# Mutating a nanobody against a flagellar FlbD family protein from Devosia

Target sequence: MQIIKLTSAVASARPTVYVNVDHIISFSDQAGGCQLRVTGGNNVVAVKETAETVARLIEHAARSQTE

Starting nanobody (the binder), numbered sequentially along its chain: QVQLQESGGGLVQAGGSLRLSCAASGSLSGNYDMGWYRQAPGKEREFVAGITDDGETNYADSVKGRFTISRDNAKNTVYLQMNSLKPEDTAVYYCAVDFYELYGGGYYTSEEPDYWGQGTQVTVSS

Backbone model:
Amino acid sequence: MQIIKLTSAVASARPTVYVNVDHIISFSDQAGGCQLRVTGGNNVVAVKETAETVARLIEHAARSQTE
Amino acid sequence: QVQLQESGGGLVQAGGSLRLSCAASGSLSGNYDMGWYRQAPGKEREFVAGITDDGETNYADSVKGRFTISRDNAKNTVYLQMNSLKPEDTAVYYCAVDFYELYGGGYYTSEEPDYWGQGTQVTVSS
Repeated sequence: MQIIKLTSAVASARPTVYVNVDHIISFSDQAGGCQLRVTGGNNVVAVKETAETVARLIEHAARSQTE
Repeated sequence: QVQLQESGGGLVQAGGSLRLSCAASGSLSGNYDMGWYRQAPGKEREFVAGITDDGETNYADSVKGRFTISRDNAKNTVYLQMNSLKPEDTAVYYCAVDFYELYGGGYYTSEEPDYWGQGTQVTVSS
């Protein structure tokens, strides 16, 4: 189970978003960052990281799983 | 459904203090955060402070060090202690509740709070 830490694009009580990599359906650049679609219905998560940064974080998490 | 009742607004001189309260009632099962937002005339509603169900807090930069959010989970009530008030803090202050979901070790919330109060006016005179 790999979790990546992202910055919410929405100001709230929870400025940090923790996303399970296995639950990411897709992600793409949006104004001001990136939008992720995750499992669990039609949940959409807006973050400040770019899609390129999200891709790098996913790749890093995948390599950390190999002991 | 959730109902929110704000209180504690009013008129205060610059440098003064006010304490806002918001009691939540209704269907409050599950995981939820509480928070305060404000809207000044001619401006967009903005986040002020939020507190998670386990007590973690977040503040807008403009209020850090001056405002303190707290909650009493037994009473489903959130408070905002506002110290060192400035004229630019003048706004209608809204209480909000936001339910969040857990997904295998991760969690997400909607882009805006699920429920809002009616608002309470805070006016800070120079």

All structures and binding effects here are predictions from computer-built interfaces, not measurements.

## Candidate 1: S110R

The starting nanobody is our template, the design each candidate is built from and compared with. Its S110, in the CDR3 loop, has no steady target contact. In silico, the S110R variant's affinity is on par with the template's, so the template stays. The arginine only grazes the target's V10, probably too lightly to matter.

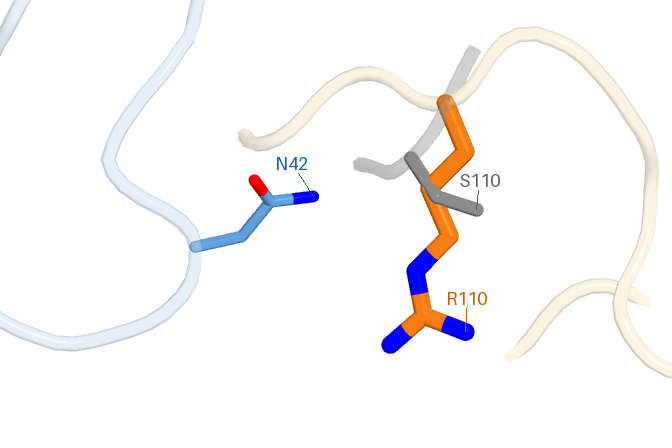
S110R near the target's N42, with the old side chain gray, the new one orange and target residues blue. Dashes in these pictures mark polar contacts in a single prediction; the description keeps to bonds found in a majority of the models.

## Candidate 2: G50R

G50, in CDR2, just brushes the target's A13. With G50R, the binder is predicted to bind less tightly. No reliable pose emerges, but a site occupied by glycine may lack room for arginine.

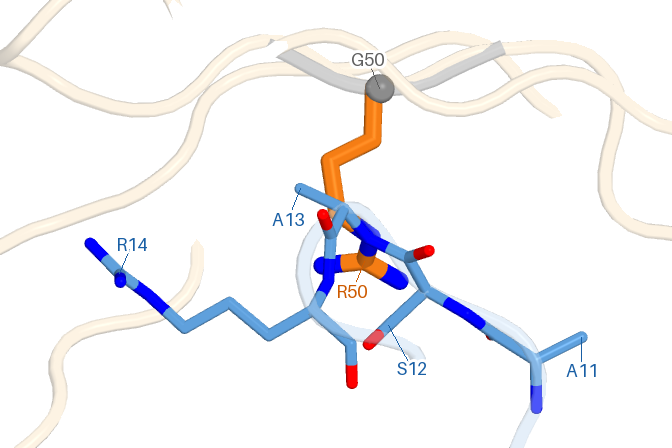
G50R, overlaid on the earlier pose, beside target residues A11 to R14.

## Candidate 3: D33G+G50N+Y108R

D33, in CDR1, forms a salt bridge with the target's R14. G50 skims the target's A13, and Y108, in CDR3, rests against its V19 and V38. Predicted binding deteriorates, and the complex cannot be modelled confidently. Losing a charge pair or burying arginine among valines could each be costly.

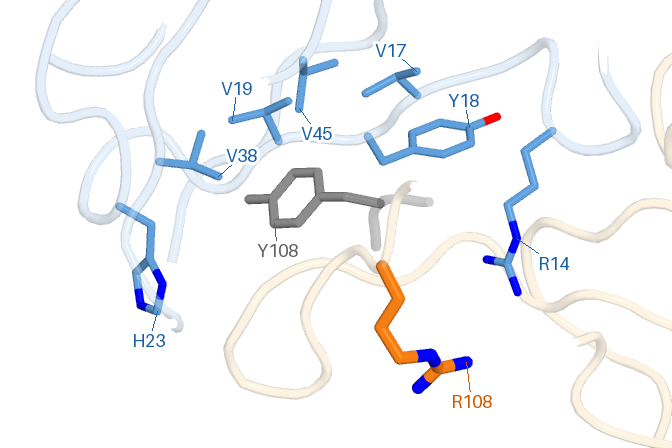
Y108R near the target's V19, H23 and V38.

## Candidate 4: N58S+Y108F

N58, in CDR2, hydrogen-bonds to the backbone of the target's S12, while Y108 covers its V19 and V38. These mutations are expected to lower binding. The pose is uncertain; serine may fall short of that backbone, or the tyrosine hydroxyl may matter.

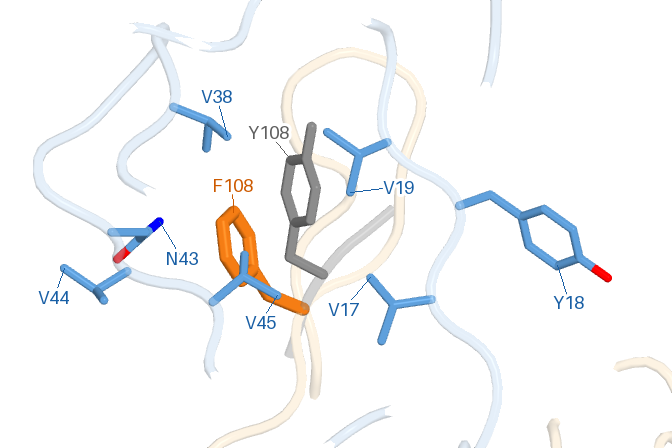
Y108F near the target's V19, V38 and V45.

## Candidate 5: F99K+S110P

Neither CDR3 residue holds a steady contact with the target. The variant's computed affinity comes out even, and the template is unchanged. K99 stays clear and P110 hardly reaches the target's V10, suggesting that both positions are peripheral.

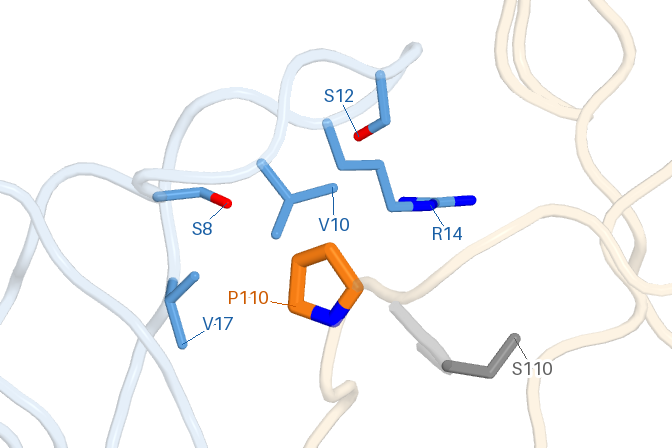
S110P near the target's V10, with the old binder overlaid on the new pose.

## Candidate 6: E56D+D98E+F99K

E56 in CDR2, and D98 and F99 in CDR3, all lack steady target contacts. Modelled affinity matches the template's, so none of these mutations is kept. Only E98 reaches the target, faintly at S12, which fits the lack of effect.

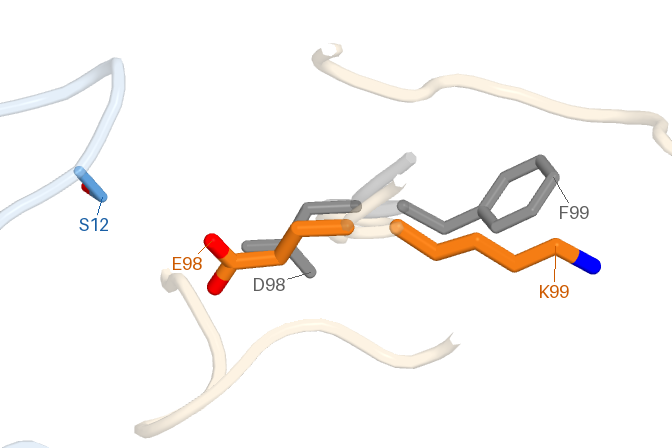
D98E and F99K, with the target's S12.

## Candidate 7: D33F+I51P+Y107D

D33 pairs with the target's R14, and I51, in CDR2, grazes its A13. Y107, in CDR3, lies against the target's Y18, their backbones hydrogen-bonded. The variant is predicted to bind less tightly, with no dependable pose. It gives up an acid and an aromatic ring, and proline may distort a strand, so the cause is ambiguous.

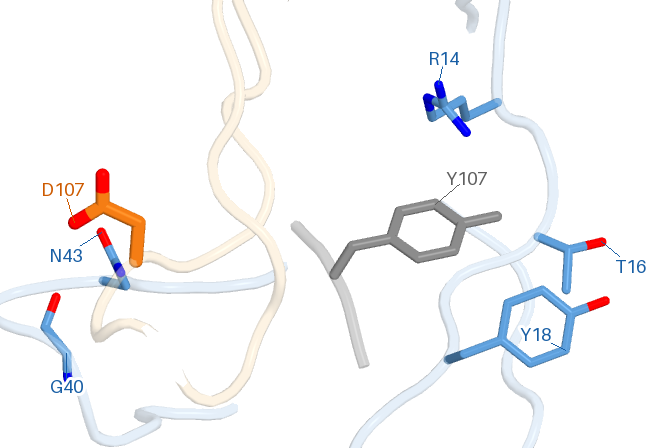
Y107D, overlaid on the earlier pose, near the target's R14 and Y18.

## Candidate 8: G50V+Y100Q

G50 lies near the target's A13, while Y100, in CDR3, presses against and hydrogen-bonds to its R14. Computed binding deteriorates, leaving the pose unresolved. Valine may crowd position 50, and glutamine lacks the flat ring that arginine likes to lie against.

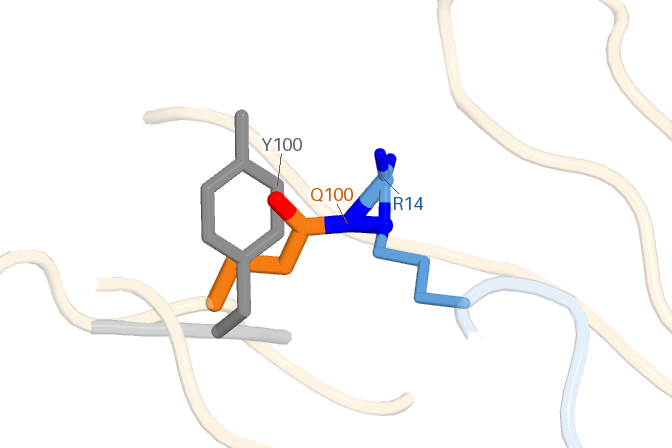
Y100Q beside the target's R14.

## Candidate 9: D33N+Y107D

D33 supplies negative charge to the target's R14, and Y107 covers its Y18. Introducing this pair is expected to lower binding, and no convincing pose is found. Asparagine keeps aspartate's shape but cannot form a salt bridge, although the acid at 107 could equally be responsible.

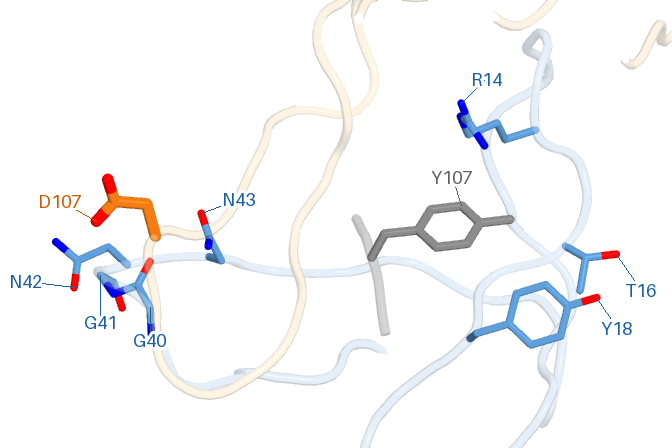
Y107D, overlaid on the earlier pose, with target residues including R14, T16 and Y18.

## Candidate 10: M34L+G104Q+E111Y

M34, in CDR1, has no steady target contact. In CDR3, the backbone of G104 hydrogen-bonds to the target's N20, and E111 leans on its V10. Predicted affinity comes out even, and the template stands. Q104 now bonds to the target's H23 instead of N20, and Y111 spreads over its V10, V44 and A46. Gains and losses may cancel.

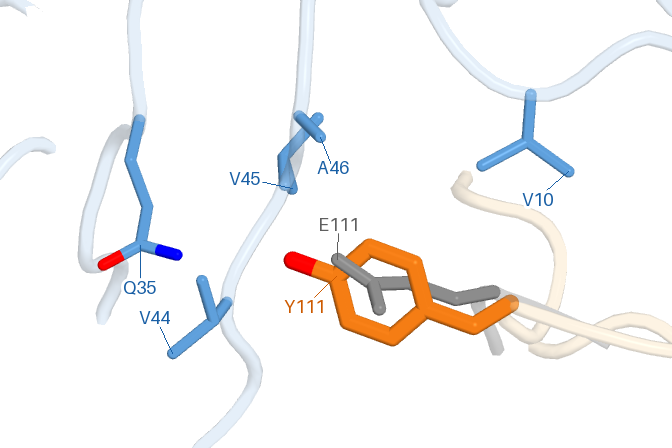
E111Y among the target's V10, V44 and A46.

## Candidate 11: Y103I+E111Q

Y103, in CDR3, lightly touches the target's N20, H23 and T39, while E111 rests on its V10. In silico, affinity improves, and this variant becomes the template. I103 settles against the target's H23, and Q111 skims its V10, Q35, V44 and A46. Either a snugger fit at 103 or removing charge beside a largely nonpolar patch could explain the gain.

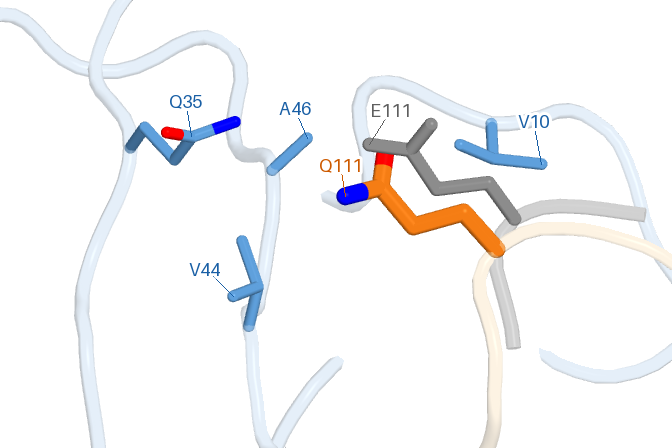
E111Q near the target's V10, Q35, V44 and A46.

## Candidate 12: E56N+G104R+Q111E

E56 has no steady contact, G104 bonds through its backbone to the target's N20, and Q111 grazes the patch around its V10. The variant is predicted to bind less tightly. R104 keeps the backbone bond and reaches the target's H23, while E111 bonds to its Q35 and the binder's Y37 to its A11 backbone. However, Y107 leaves the target's R14 and Y108 loses a bond to its N20 backbone, losses that may outweigh the additions.

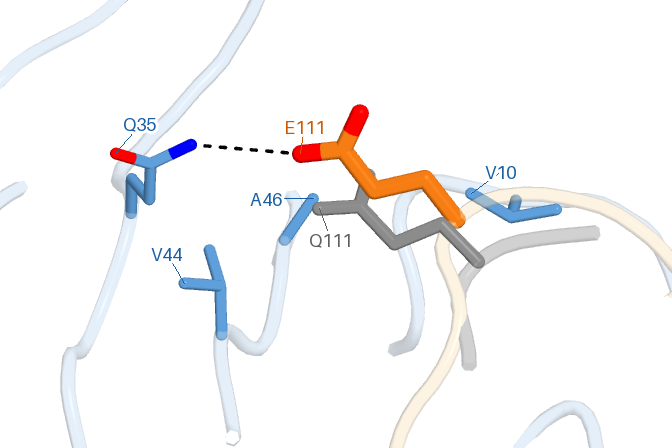
Q111E with the target's V10, Q35, V44 and A46.

## Candidate 13: N58S+Y108D+Q111W

N58 bonds to the target's S12 backbone, and Q111 skims its V10. In this template, Y108 contacts the target's V38 and hydrogen-bonds to its H23 and N20 backbone. Predicted binding deteriorates sharply, without a credible pose. Aspartate seems a poor substitute for so well-connected a tyrosine, though the other mutations may contribute.

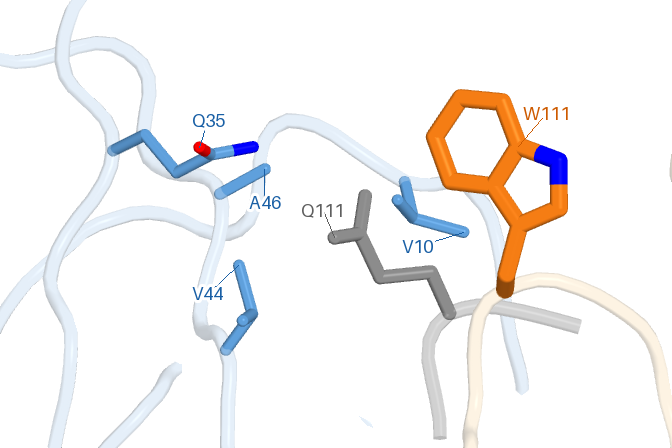
Q111W, overlaid on the earlier pose, near the target's V10, V44 and A46.

## Candidate 14: D98E

D98 makes no steady target contact. Introducing D98E is predicted to raise binding, and it joins the template. E98 itself only brushes the target's S12, but Y108 gains contact with the target's V19, and Q111 with its S8 and V45. The longer side chain may reposition CDR3 indirectly. Candidate 6 included it without benefit, so context seems to matter.

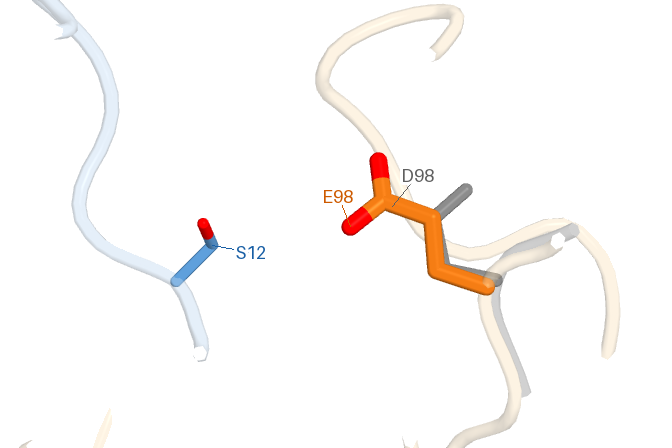
D98E near the target's S12.

## Candidate 15: G104T

G104 hydrogen-bonds through its backbone to the target's N20. The variant's computed affinity comes out far behind. T104 loses that bond and only grazes the target's M1 and I3. I103 leaves the target's H23, and Y107 trades its backbone bond with the target's Y18 for one to T16. With these neighbours, branched threonine apparently shifts the loop.

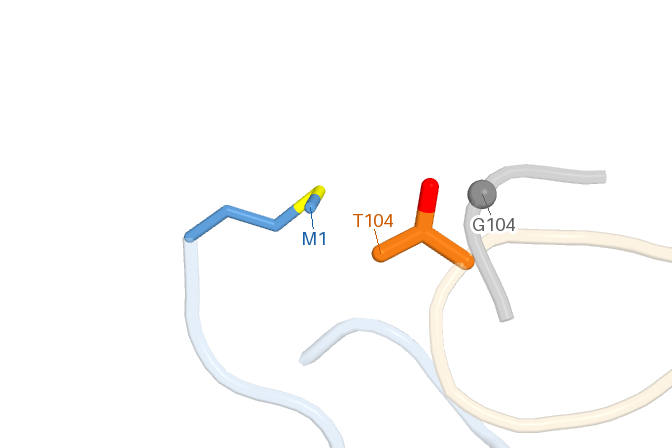
G104T near the target's M1, with the old binder overlaid on the new pose.

## Candidate 16: Y108Q

Y108 nestles among the target's V19, H23, V38 and G41, hydrogen-bonding to its H23 and N20 backbone. In silico, affinity declines steeply. Q108 contacts the target's V38 and N43 and bonds to its T39 backbone, but the original hydrogen bonds vanish. This site probably needs both the ring's bulk and the hydroxyl's reach.

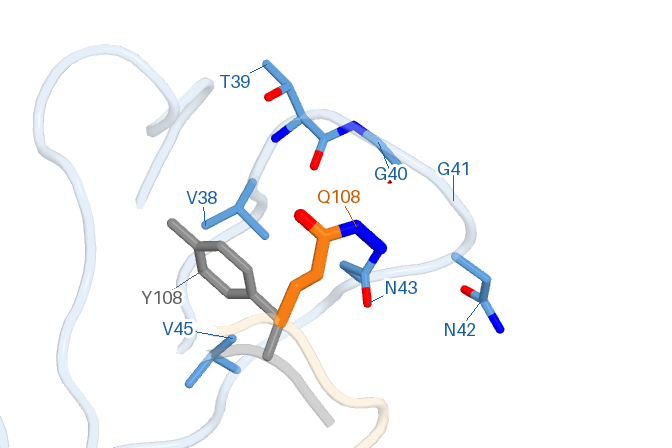
Y108Q beside target residues V38 to N43.

## Candidate 17: Q111Y

Q111 now hydrogen-bonds to the target's S8 and A46 backbone, and lies against its V10, V45 and A46. With Q111Y, the binder is predicted to bind much less tightly. Tyrosine still touches the target's V10 and A46 but makes neither bond, and Y108 no longer rests on its H23. Candidate 10 may have tolerated tyrosine because the glutamate it replaced had no such bonds to lose.

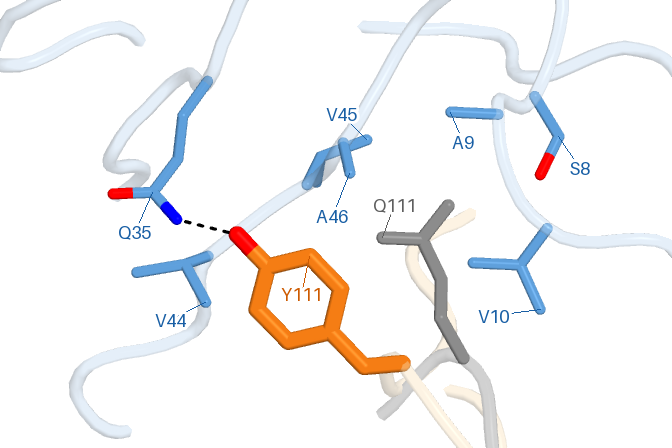
Q111Y among the target's S8, V10 and A46.

## Candidate 18: G104T+Y107L+S110R

G104 bonds to the target's N20. Y107 lies against the target's R14 and Y18, pairing with the Y18 backbone, and S110 grazes its N42. Predicted binding improves, and all three mutations enter the template. T104 and L107 preserve their predecessors' contacts, R110 rests on the target's N42, and Y108 shifts from its V38 to V45. Since G104T alone was very damaging, its partners presumably let the loop accommodate threonine, but their roles cannot be separated.

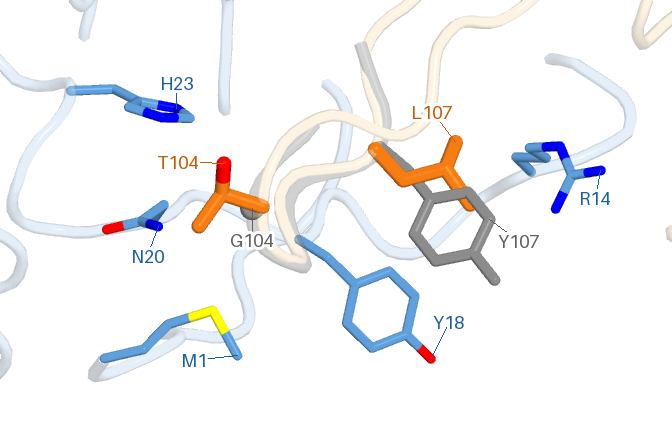
Y107L and G104T near the target's R14, Y18, N20 and H23.

## Candidate 19: T109D+Q111A

T109, in CDR3, brushes the target's N42 and V44, while Q111 bonds to its S8 and A46 backbone. Computed affinity comes out far behind, and no pose is trustworthy. Alanine cannot make glutamine's side-chain bonds, and a charge beside the target's V44 may add to the cost.

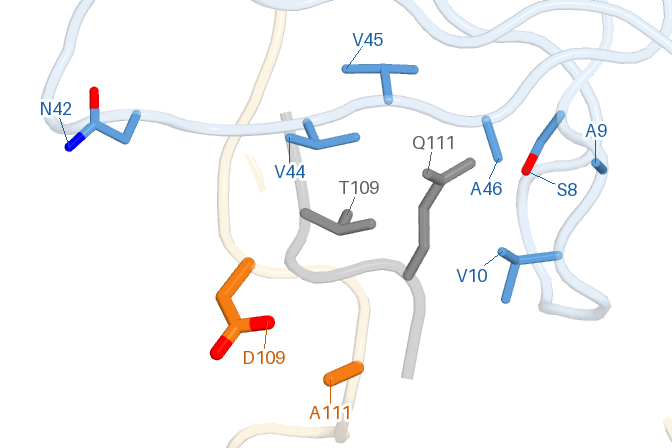
Q111A and T109D near the target's S8, V10, N42, V44 and A46.

## The resulting design

The best design overall is candidate 18, which carries D98E+Y103I+G104T+Y107L+S110R+Q111Q's parent change E111Q. It is predicted to bind far better than the starting nanobody, with a moderately confident interface.

Its sequence: QVQLQESGGGLVQAGGSLRLSCAASGSLSGNYDMGWYRQAPGKEREFVAGITDDGETNYADSVKGRFTISRDNAKNTVYLQMNSLKPEDTAVYYCAVEFYELITGGLYTRQEPDYWGQGTQVTVSS

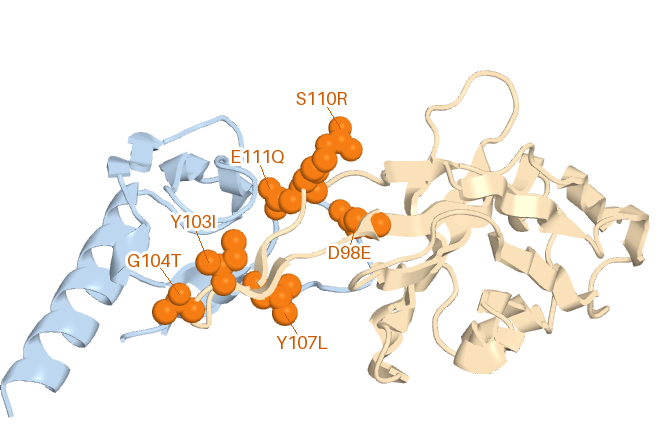
The final complex, with the target pale blue, the binder pale orange and side chains that differ from the start as orange spheres.

## What this target wants from a binder

The predictions favor acids at binder positions 33 and 53 and a ring at 100 around the target's R14, with F47, T52 and N58 lining the same target loop. This advice rests on modelled contacts and combined mutations, as none of these positions was changed alone.

In CDR3, they favor tyrosine at 108, for nonpolar contact plus hydrogen bonds to the target's N20 and H23, and glutamine at 111, for bonds to its S8 and A46. Isoleucine at 103 fits against the target's H23, a nonpolar side chain at 107 covers its Y18, and glutamate at 98 seems to help indirectly.

They argue against enlarging G50, replacing Y108, or disturbing the backbone bonds from binder positions 104 and 107 to the target's N20 and Y18. Threonine at 104 is favored only in the company of L107 and R110, so CDR3 mutations are best judged together.